# Side-chain swaps in a nanobody against a YCII-related domain-containing protein

Target, a YCII-related domain-containing protein: MSTYCVEYVYDDRDDRRSEVRPEHREFLKGLLARDVLLASGPWVGPPSPEPAGGAAAGALLVLRGDSPEGVLAVLDQDPFRREGLVTERVVRRWDPVIGPWS

Starting nanobody: QVQLQESGGGLVQPGGSLRLSCAASGFTISKATMYWVRQAPEKGLEWVSTILPGSGITYYKDSVKGRFTVSRDNAKNTLYLQMNSLKPEDAAQYYCAADVLSGLISRRYRGQGTQVTVSS

The two are predicted to dock like this:
């Protein structure tokens, strides 16, 4: 069992994402209650200022799992996936050496 | 390399039927989330249907539910959209899309589309 960081990149349907967010949060709360999810939250504010057109909205999720494929398979059940609101997911194994999850 | 090639579009009368196909290469469709999306003239992309990897659970936009059926043939690596009871508002360029994992990144790919025209 390892820890994985998953970065979501959202498409531009911000209003639709807001409508689905309650179901999305209930899904994540379920993962949290089972100790599968450690933390989740949207990016706040712009990223580095370089892109003139701005950056797509997104989120960071921190989960336990056995493989990148397994973590993504769990997240395929996220209501945000039903309509393809998440256009990219970047998954990386992460070792929380310092902090409450070490 | 990932490629998606749609086919099966054409002209039909209201109430008619069409079956769209999307031949995929460069990945295994049963391991990817597959989508149908469409775009009418001067409108944005509109989500139509999804089929999840593995289990094959499907989702539909409310306005097509009961009329459209998404499916896949894993042996042919091909996604289908059966469209029945077509309406003028279904006329659009239809695209097949896939979320494909390569290394650490799951990224969306989309084909060139196939045109569906519904006219009385």
């Amino acid at each position: 069992m390892s820890t994985y960081c998953v970065e979501y990149v959202y498409d531009d349907r911000d209003d639709r994402r807001s409508e689905v967010r309650p179901e999305h949060r209930e899904f994540l709360k379920g993962l949290l209650a089972r100790d599968v999810l450690l933390a989740s939250g949207p990016w706040v504010g712009p990223p580095s200022p370089e892109p003139a057109g701005g950056a797509a909205a997104g989120a960071l999720l921190v989960l336990r799992g056995d493989s990148p494929e397994g973590v993504l398979a769990v997240l395929d059940q996220d209501p945000f996936r039903r309509e393809g609101l998440v256009t990219e997911r970047v998954v990386r194994r992460w070792d929380p050496v310092i902090g409450p999850w070490s | 390399q990932v490629q998606l090639q749609e086919s099966g579009g054409g002209l039909v009368q209201p109430g008619g039927s069409l079956r769209l196909s999307c031949a995929a290469s460069g990945f295994t469709i049963s391991k990817a989330t597959m989508y149908w999306v469409r775009q009418a003239p001067e409108k944005g992309l509109e989500w139509v249907s999804t089929i999840l990897p593995g289990s094959g659970i499907t989702y539909y936009k409310d306005s097509v539910k009961g009329r459209f059926t998404v499916s896949r043939d894993n042996a042919k690596n091909t996604l289908y959209l059966q469209m029945n009871s077509l309406k003028p508002e279904d006329a659009a360029q239809y695209y097949c899309a896939a979320d494909v994992l390569s290394g650490l990144i799951s990224r969306r790919y989309r084909g060139q589309g196939t045109q569906v025209t519904v006219s009385s």

The site comprised a helical surface (target Glu69, Leu72, Arg81 and Arg82), a loop around target Gly84, and a strand (target Thr87 to Val91). Binder CDR3 paired with the strand through backbone hydrogen bonds, while CDR1, CDR2 and framework Trp47 met target Arg81 to Gly84. Numbering is sequential along each chain, and residues belong to the binder unless assigned to the target.

All structures and binding changes were computed, not measured in the laboratory. Each variant was made from and compared with the parent sequence, the best design up to that point.

## L52E+Y59F+S106A

Following L52E+Y59F+S106A, predicted binding was greatly reduced. Leu52 had grazed target Asp76 and Gln77, Tyr59 had rested against target Arg82, and the Ser106 backbone had bonded to target Arg89. The variant could not be placed reliably. Glu52 may have repelled target Asp76, but no swap was isolated.

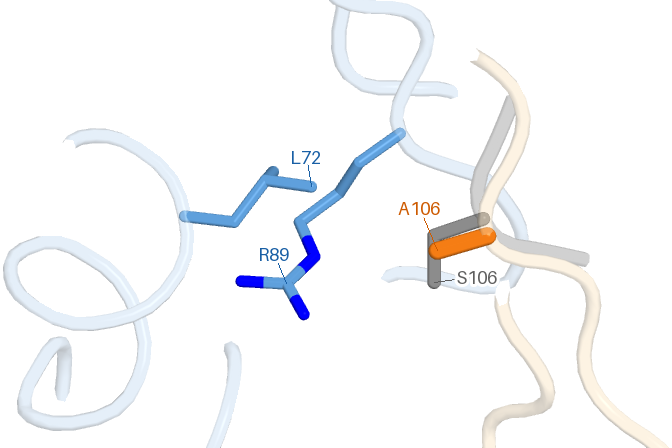
S106A beside target Leu72 and Arg89, with the old side chain gray, the new one orange and target residues blue. These views use one predicted model apiece and draw its polar contacts as dashes; the text goes by what most predictions agree on, which may be fewer bonds.

## L101I+I105L

The complex bearing L101I+I105L was predicted to be far looser. Position 101 kept target Leu72 but lost target Glu69, while Leu105, like isoleucine, touched target Glu88 and Val90. Tyr35, Thr50 and Ser106 gained packing, so the contacts did not readily explain the loss.

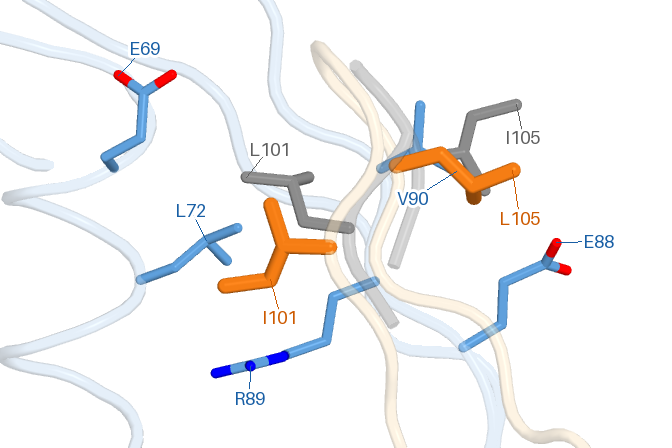
L101I+I105L with target Glu69, Leu72, Glu88 and Val90.

## S102T

S102T probably left the modelled binder holding the target more tightly, and it was carried forward. Neither serine nor threonine made a lasting target contact at this CDR3 position, and Leu104 lost its packing against target Val91. The contacts left the gain unexplained, although the added methyl group may have restrained the loop.

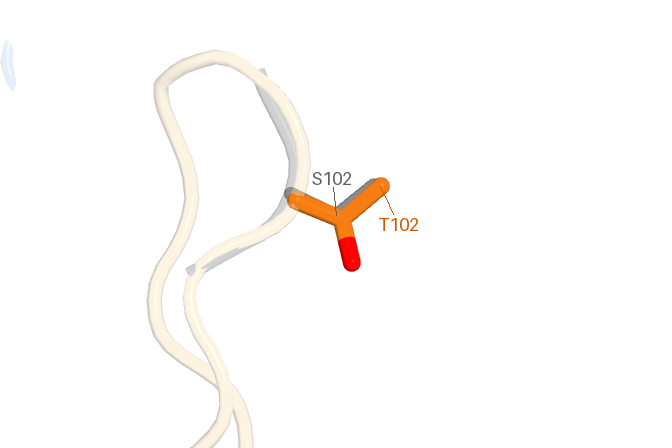
S102T, with no target residue near enough to draw.

## D99K+L101Y+L104D

After D99K+L101Y+L104D, computed binding fell sharply, and no dependable complex emerged. In CDR3, Asp99 had formed a salt bridge with target Arg81, while Leu101 and Leu104 had lain against target Leu72 and Pro68, respectively. Charge reversal, a bulkier ring and an acid at a nonpolar contact could each have contributed.

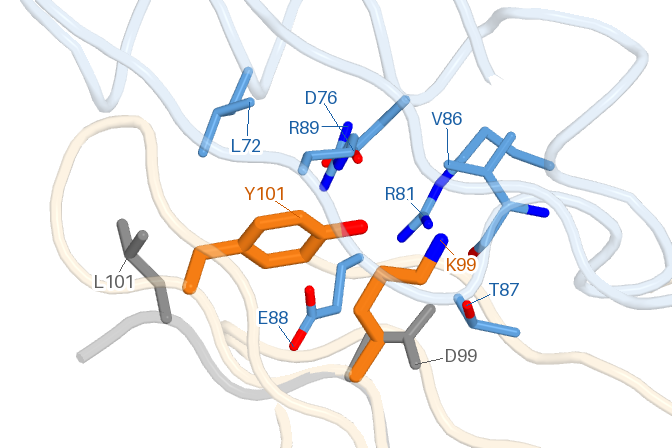
D99K+L101Y overlaid on the parent pose, near target Leu72, Asp76 and Arg81.

## D99Q+R107Y

With D99Q+R107Y, the complex was expected to be much looser, and its geometry was uncertain. Asp99 and Arg107 had formed salt bridges with target Arg81 and Glu88, respectively. Neutral replacements could supply neither charge pair, which plausibly accounted for the decline.

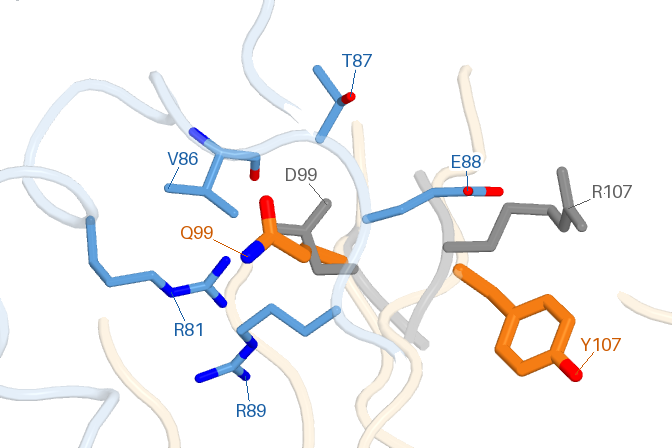
D99Q+R107Y overlaid on the parent pose, near target Arg81 and Glu88.

## I105L

I105L alone probably left the binder far more weakly attached in the model. Ile105 had contacted target Val90, whereas Leu105 leaned against target Glu88. Because these side chains are isomers, shape was implicated: branching at the β-carbon favors an extended backbone and may have supported strand pairing.

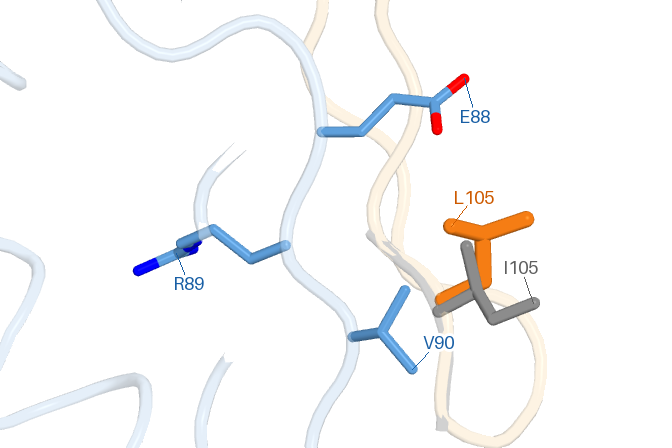
I105L with target Glu88, Arg89 and Val90.

## L104K

Following L104K, predicted affinity dropped steeply. Lys104 retained the backbone hydrogen bond to target Val91 but lacked leucine's contact with target Pro68. A charged side chain appeared poorly suited to this nonpolar surface.

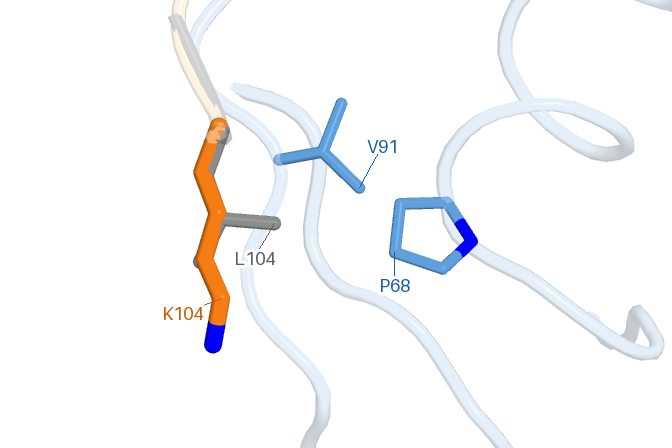
L104K with target Pro68 and Val91.

## I57V+Y59R+R107Q

The complex carrying I57V+Y59R+R107Q was computed to be far less stable and had no trustworthy arrangement. In CDR2, Ile57 had only brushed target Gln77, while Tyr59 had lain on target Arg82. Placing a positive charge beside that arginine and removing the Arg107 salt bridge to target Glu88 were both possible causes.

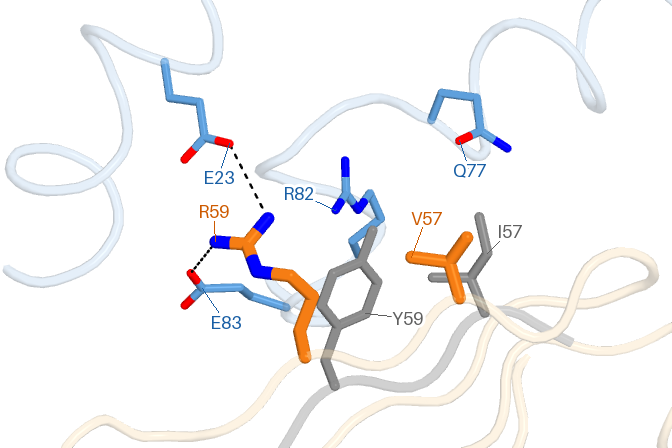
I57V+Y59R with target Glu23, Gln77, Arg82 and Glu83.

## Y59F+S106F

Y59F+S106F likely left the modelled binder gripping much less tightly, with its placement unresolved. Position 59 lost its hydroxyl beside target Arg82, and position 106 gained a large ring where its backbone had paired with target Arg89. Y59F had now appeared in two unfavorable variants, but never alone.

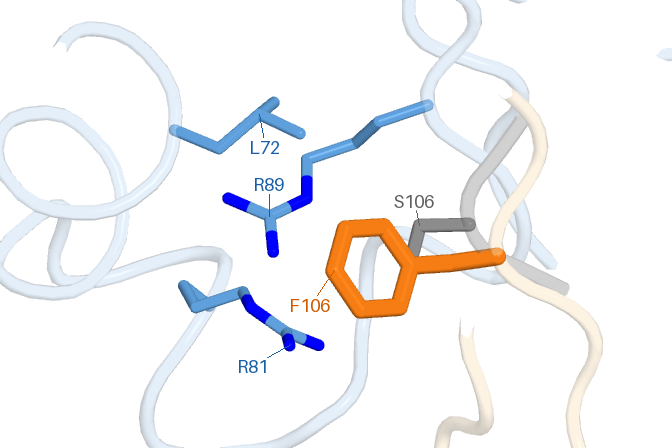
S106F with target Leu72, Arg81 and Arg89.

## A32Y+S106D

After A32Y+S106D, predicted binding was reduced. Asp106 kept the backbone bond and added salt bridges to target Arg81 and Arg89, while CDR1 position 32 made no persistent contact before or after. These apparently favorable contacts did not explain the result; the bulk of Tyr32 or aspartate's low strand propensity may have offset them.

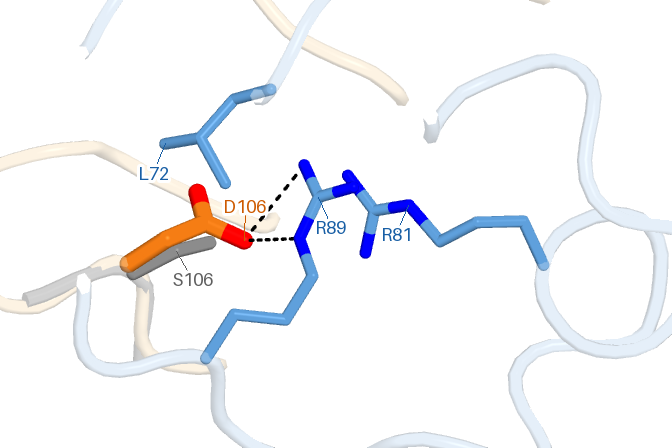
S106D with target Leu72, Arg81 and Arg89.

## L101I+I105V+S106E

The complex bearing L101I+I105V+S106E was predicted to be tighter, and all three swaps joined S102T in the parent sequence. Ile101 still met target Leu72, and β-branched Val105 touched target Glu88 as well as target Val90. Glu106 kept the backbone bond, lay along target Arg89 and formed salt bridges with target Arg81 and Arg89. These bridges may have outweighed its proximity to acidic target Asp76 and the lost contact between Leu104 and target Pro68, although no swap could be credited individually.

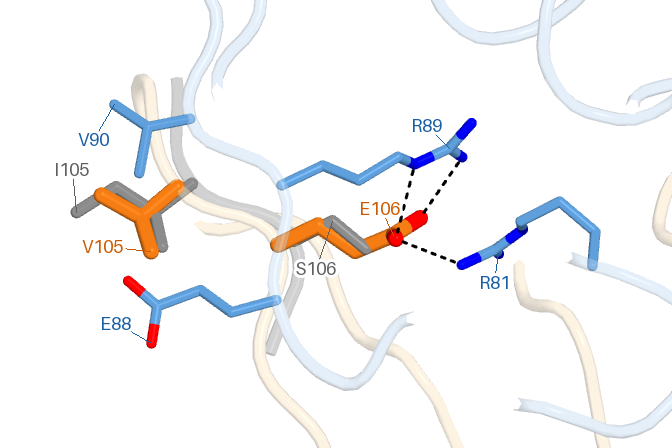
I105V+S106E with target Arg81, Glu88, Arg89 and Val90.

## Y35K

Y35K probably left the binder with far lower computed affinity, and no reliable binding mode was found. Tyr35 of CDR1 had rested on target Gly84. Glycine leaves its backbone accessible to a flat ring, a fit that flexible, charged lysine presumably could not reproduce.

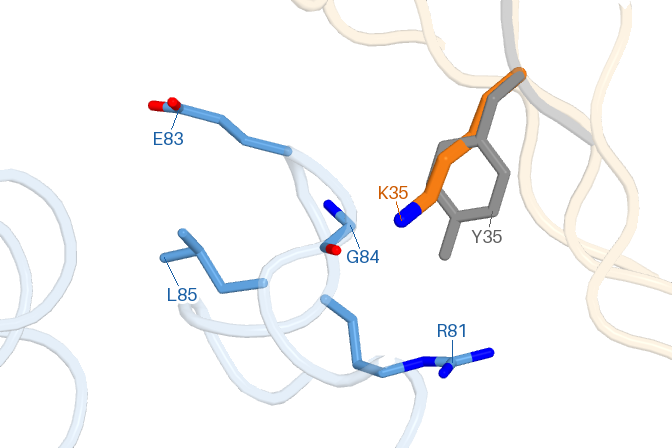
Y35K overlaid on the parent pose, near target Arg81, Glu83 and Gly84.

## V105L+R108Q

Following V105L+R108Q, modelled binding was greatly diminished. Leu105 kept target Glu88 but lost target Val90. Gln108 preserved arginine's hydrogen bonds to target Gly84 and Thr87, but lost the bond to target Val86 and the packing against target Gly84. New Tyr35 contacts did not compensate. Since leucine at 105 had already been unfavorable alone, the cost of R108Q remained unclear.

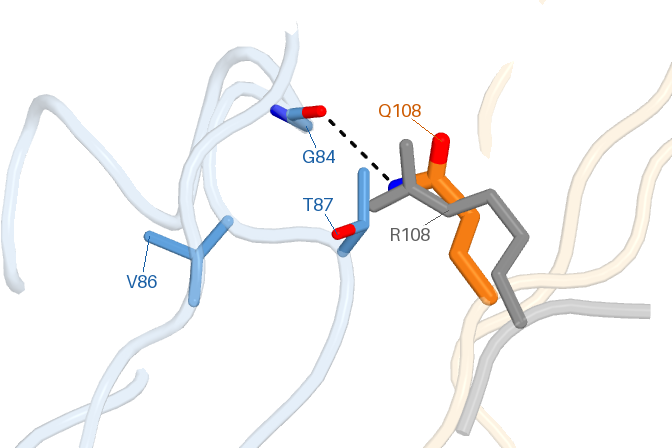
R108Q with target Gly84, Val86 and Thr87.

## Y35Q+T50W

With Y35Q+T50W, the complex was expected to be much weaker and could not be modelled with confidence. The swaps removed the ring lying on target Gly84 and the CDR2 hydroxyl bonded to the backbone of target Arg82. Tryptophan may also have crowded this region.

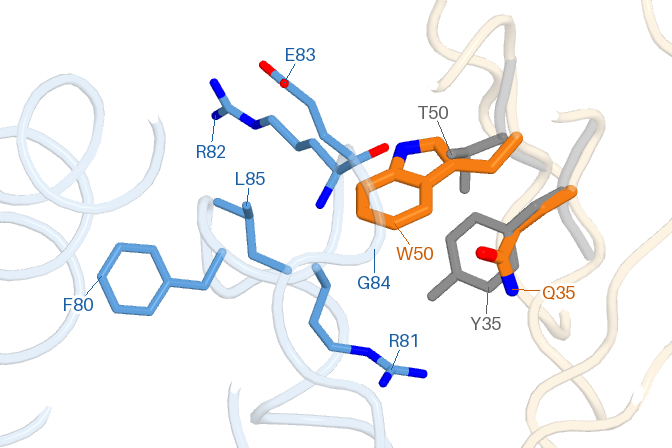
Y35Q+T50W overlaid on the parent pose, near target Arg81, Arg82 and Gly84.

## E106S+R108Y

E106S+R108Y likely left the binder far less firmly bound in the prediction. Ser106 made hydrogen bonds to target Arg81 and Arg89 in place of salt bridges. Tyr108 bonded to the backbone of target Arg82 instead of target Gly84 and Val86, and Thr33, Tyr35 and Thr50 lost their previous contacts. Together, the swaps appeared to shift the binder into a poorer fit.

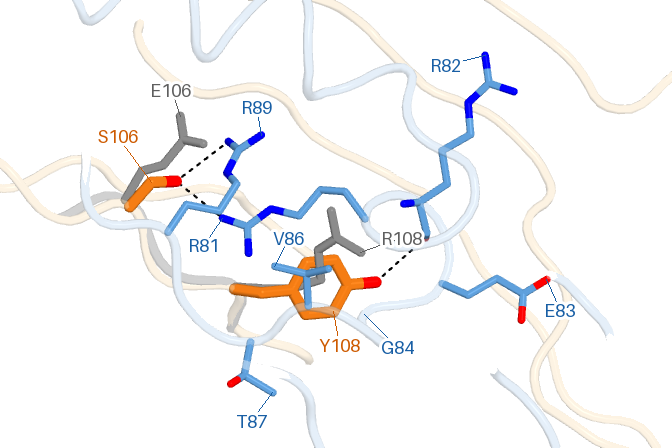
E106S+R108Y with the parent overlaid on the new pose, near target Arg81, Arg82, Gly84 and Arg89.

## L52V+P53N+D99R

After L52V+P53N+D99R, predicted binding was severely reduced, with no credible placement. Leu52 had skimmed target Asp76 and Gln77, Pro53 had contacted target Asp76, and Asp99 had paired with target Arg81. Repulsion between Arg99 and target Arg81 was plausible. Every replacement of Asp99 had fared poorly, though always alongside other swaps.

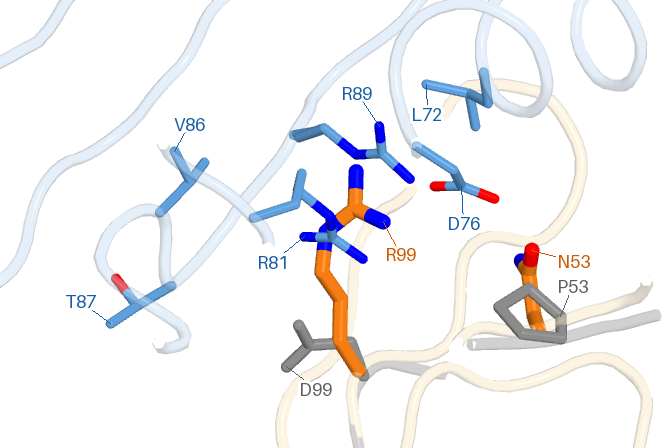
P53N+D99R overlaid on the parent pose, near target Asp76 and Arg81.

## I101L+L104I

The complex bearing I101L+L104I was computed to be tighter, and both swaps were retained. The restored Leu101 still touched target Leu72. Ile104 kept the backbone bond to target Val91 and added packing against target Val90 and Arg92. This suggested a better fit along the strand, although a contribution from Leu101 could not be excluded.

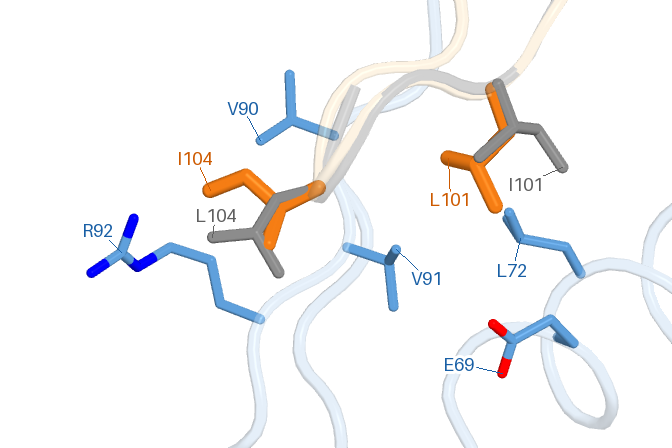
I101L+L104I with target Leu72, Val90, Val91 and Arg92.

## S102T+L104I+I105V+S106E and the preferences of the site

The best design carried S102T+L104I+I105V+S106E. It had a confidently modelled interface and was predicted to bind far better than the starting nanobody.

Final sequence: QVQLQESGGGLVQPGGSLRLSCAASGFTISKATMYWVRQAPEKGLEWVSTILPGSGITYYKDSVKGRFTVSRDNAKNTLYLQMNSLKPEDAAQYYCAADVLTGIVERRYRGQGTQVTVSS

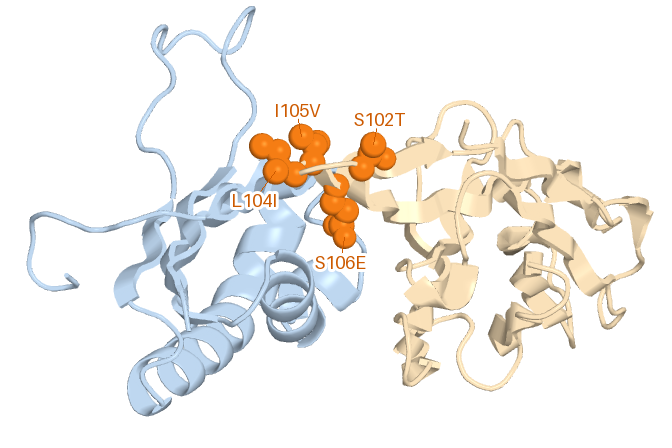
The final complex, with the target pale blue, the binder pale orange and side chains differing from the start as orange spheres.

The predictions favored a CDR3 paired with the target strand through the backbones of positions 104, 106 and 108, with β-branched hydrophobic residues at 104 and 105, threonine at 102, and an aliphatic residue at 101 against target Leu72. They also favored complementary charges: Asp99 and Glu106 at target Arg81, Glu106 at target Arg89, and Arg107 at target Glu88. Around target Arg82 and the adjoining loop, the preferred design kept aromatic Tyr35, Trp47 and Tyr59, with Thr50 and Arg108 hydrogen-bonding to the target backbone.

Single swaps argued most directly against lysine at 35 or 104 and leucine at 105. Combined swaps suggested, less certainly, avoiding bulky rings at 50, 106 or 108 and any loss of the charges at 99 and 107.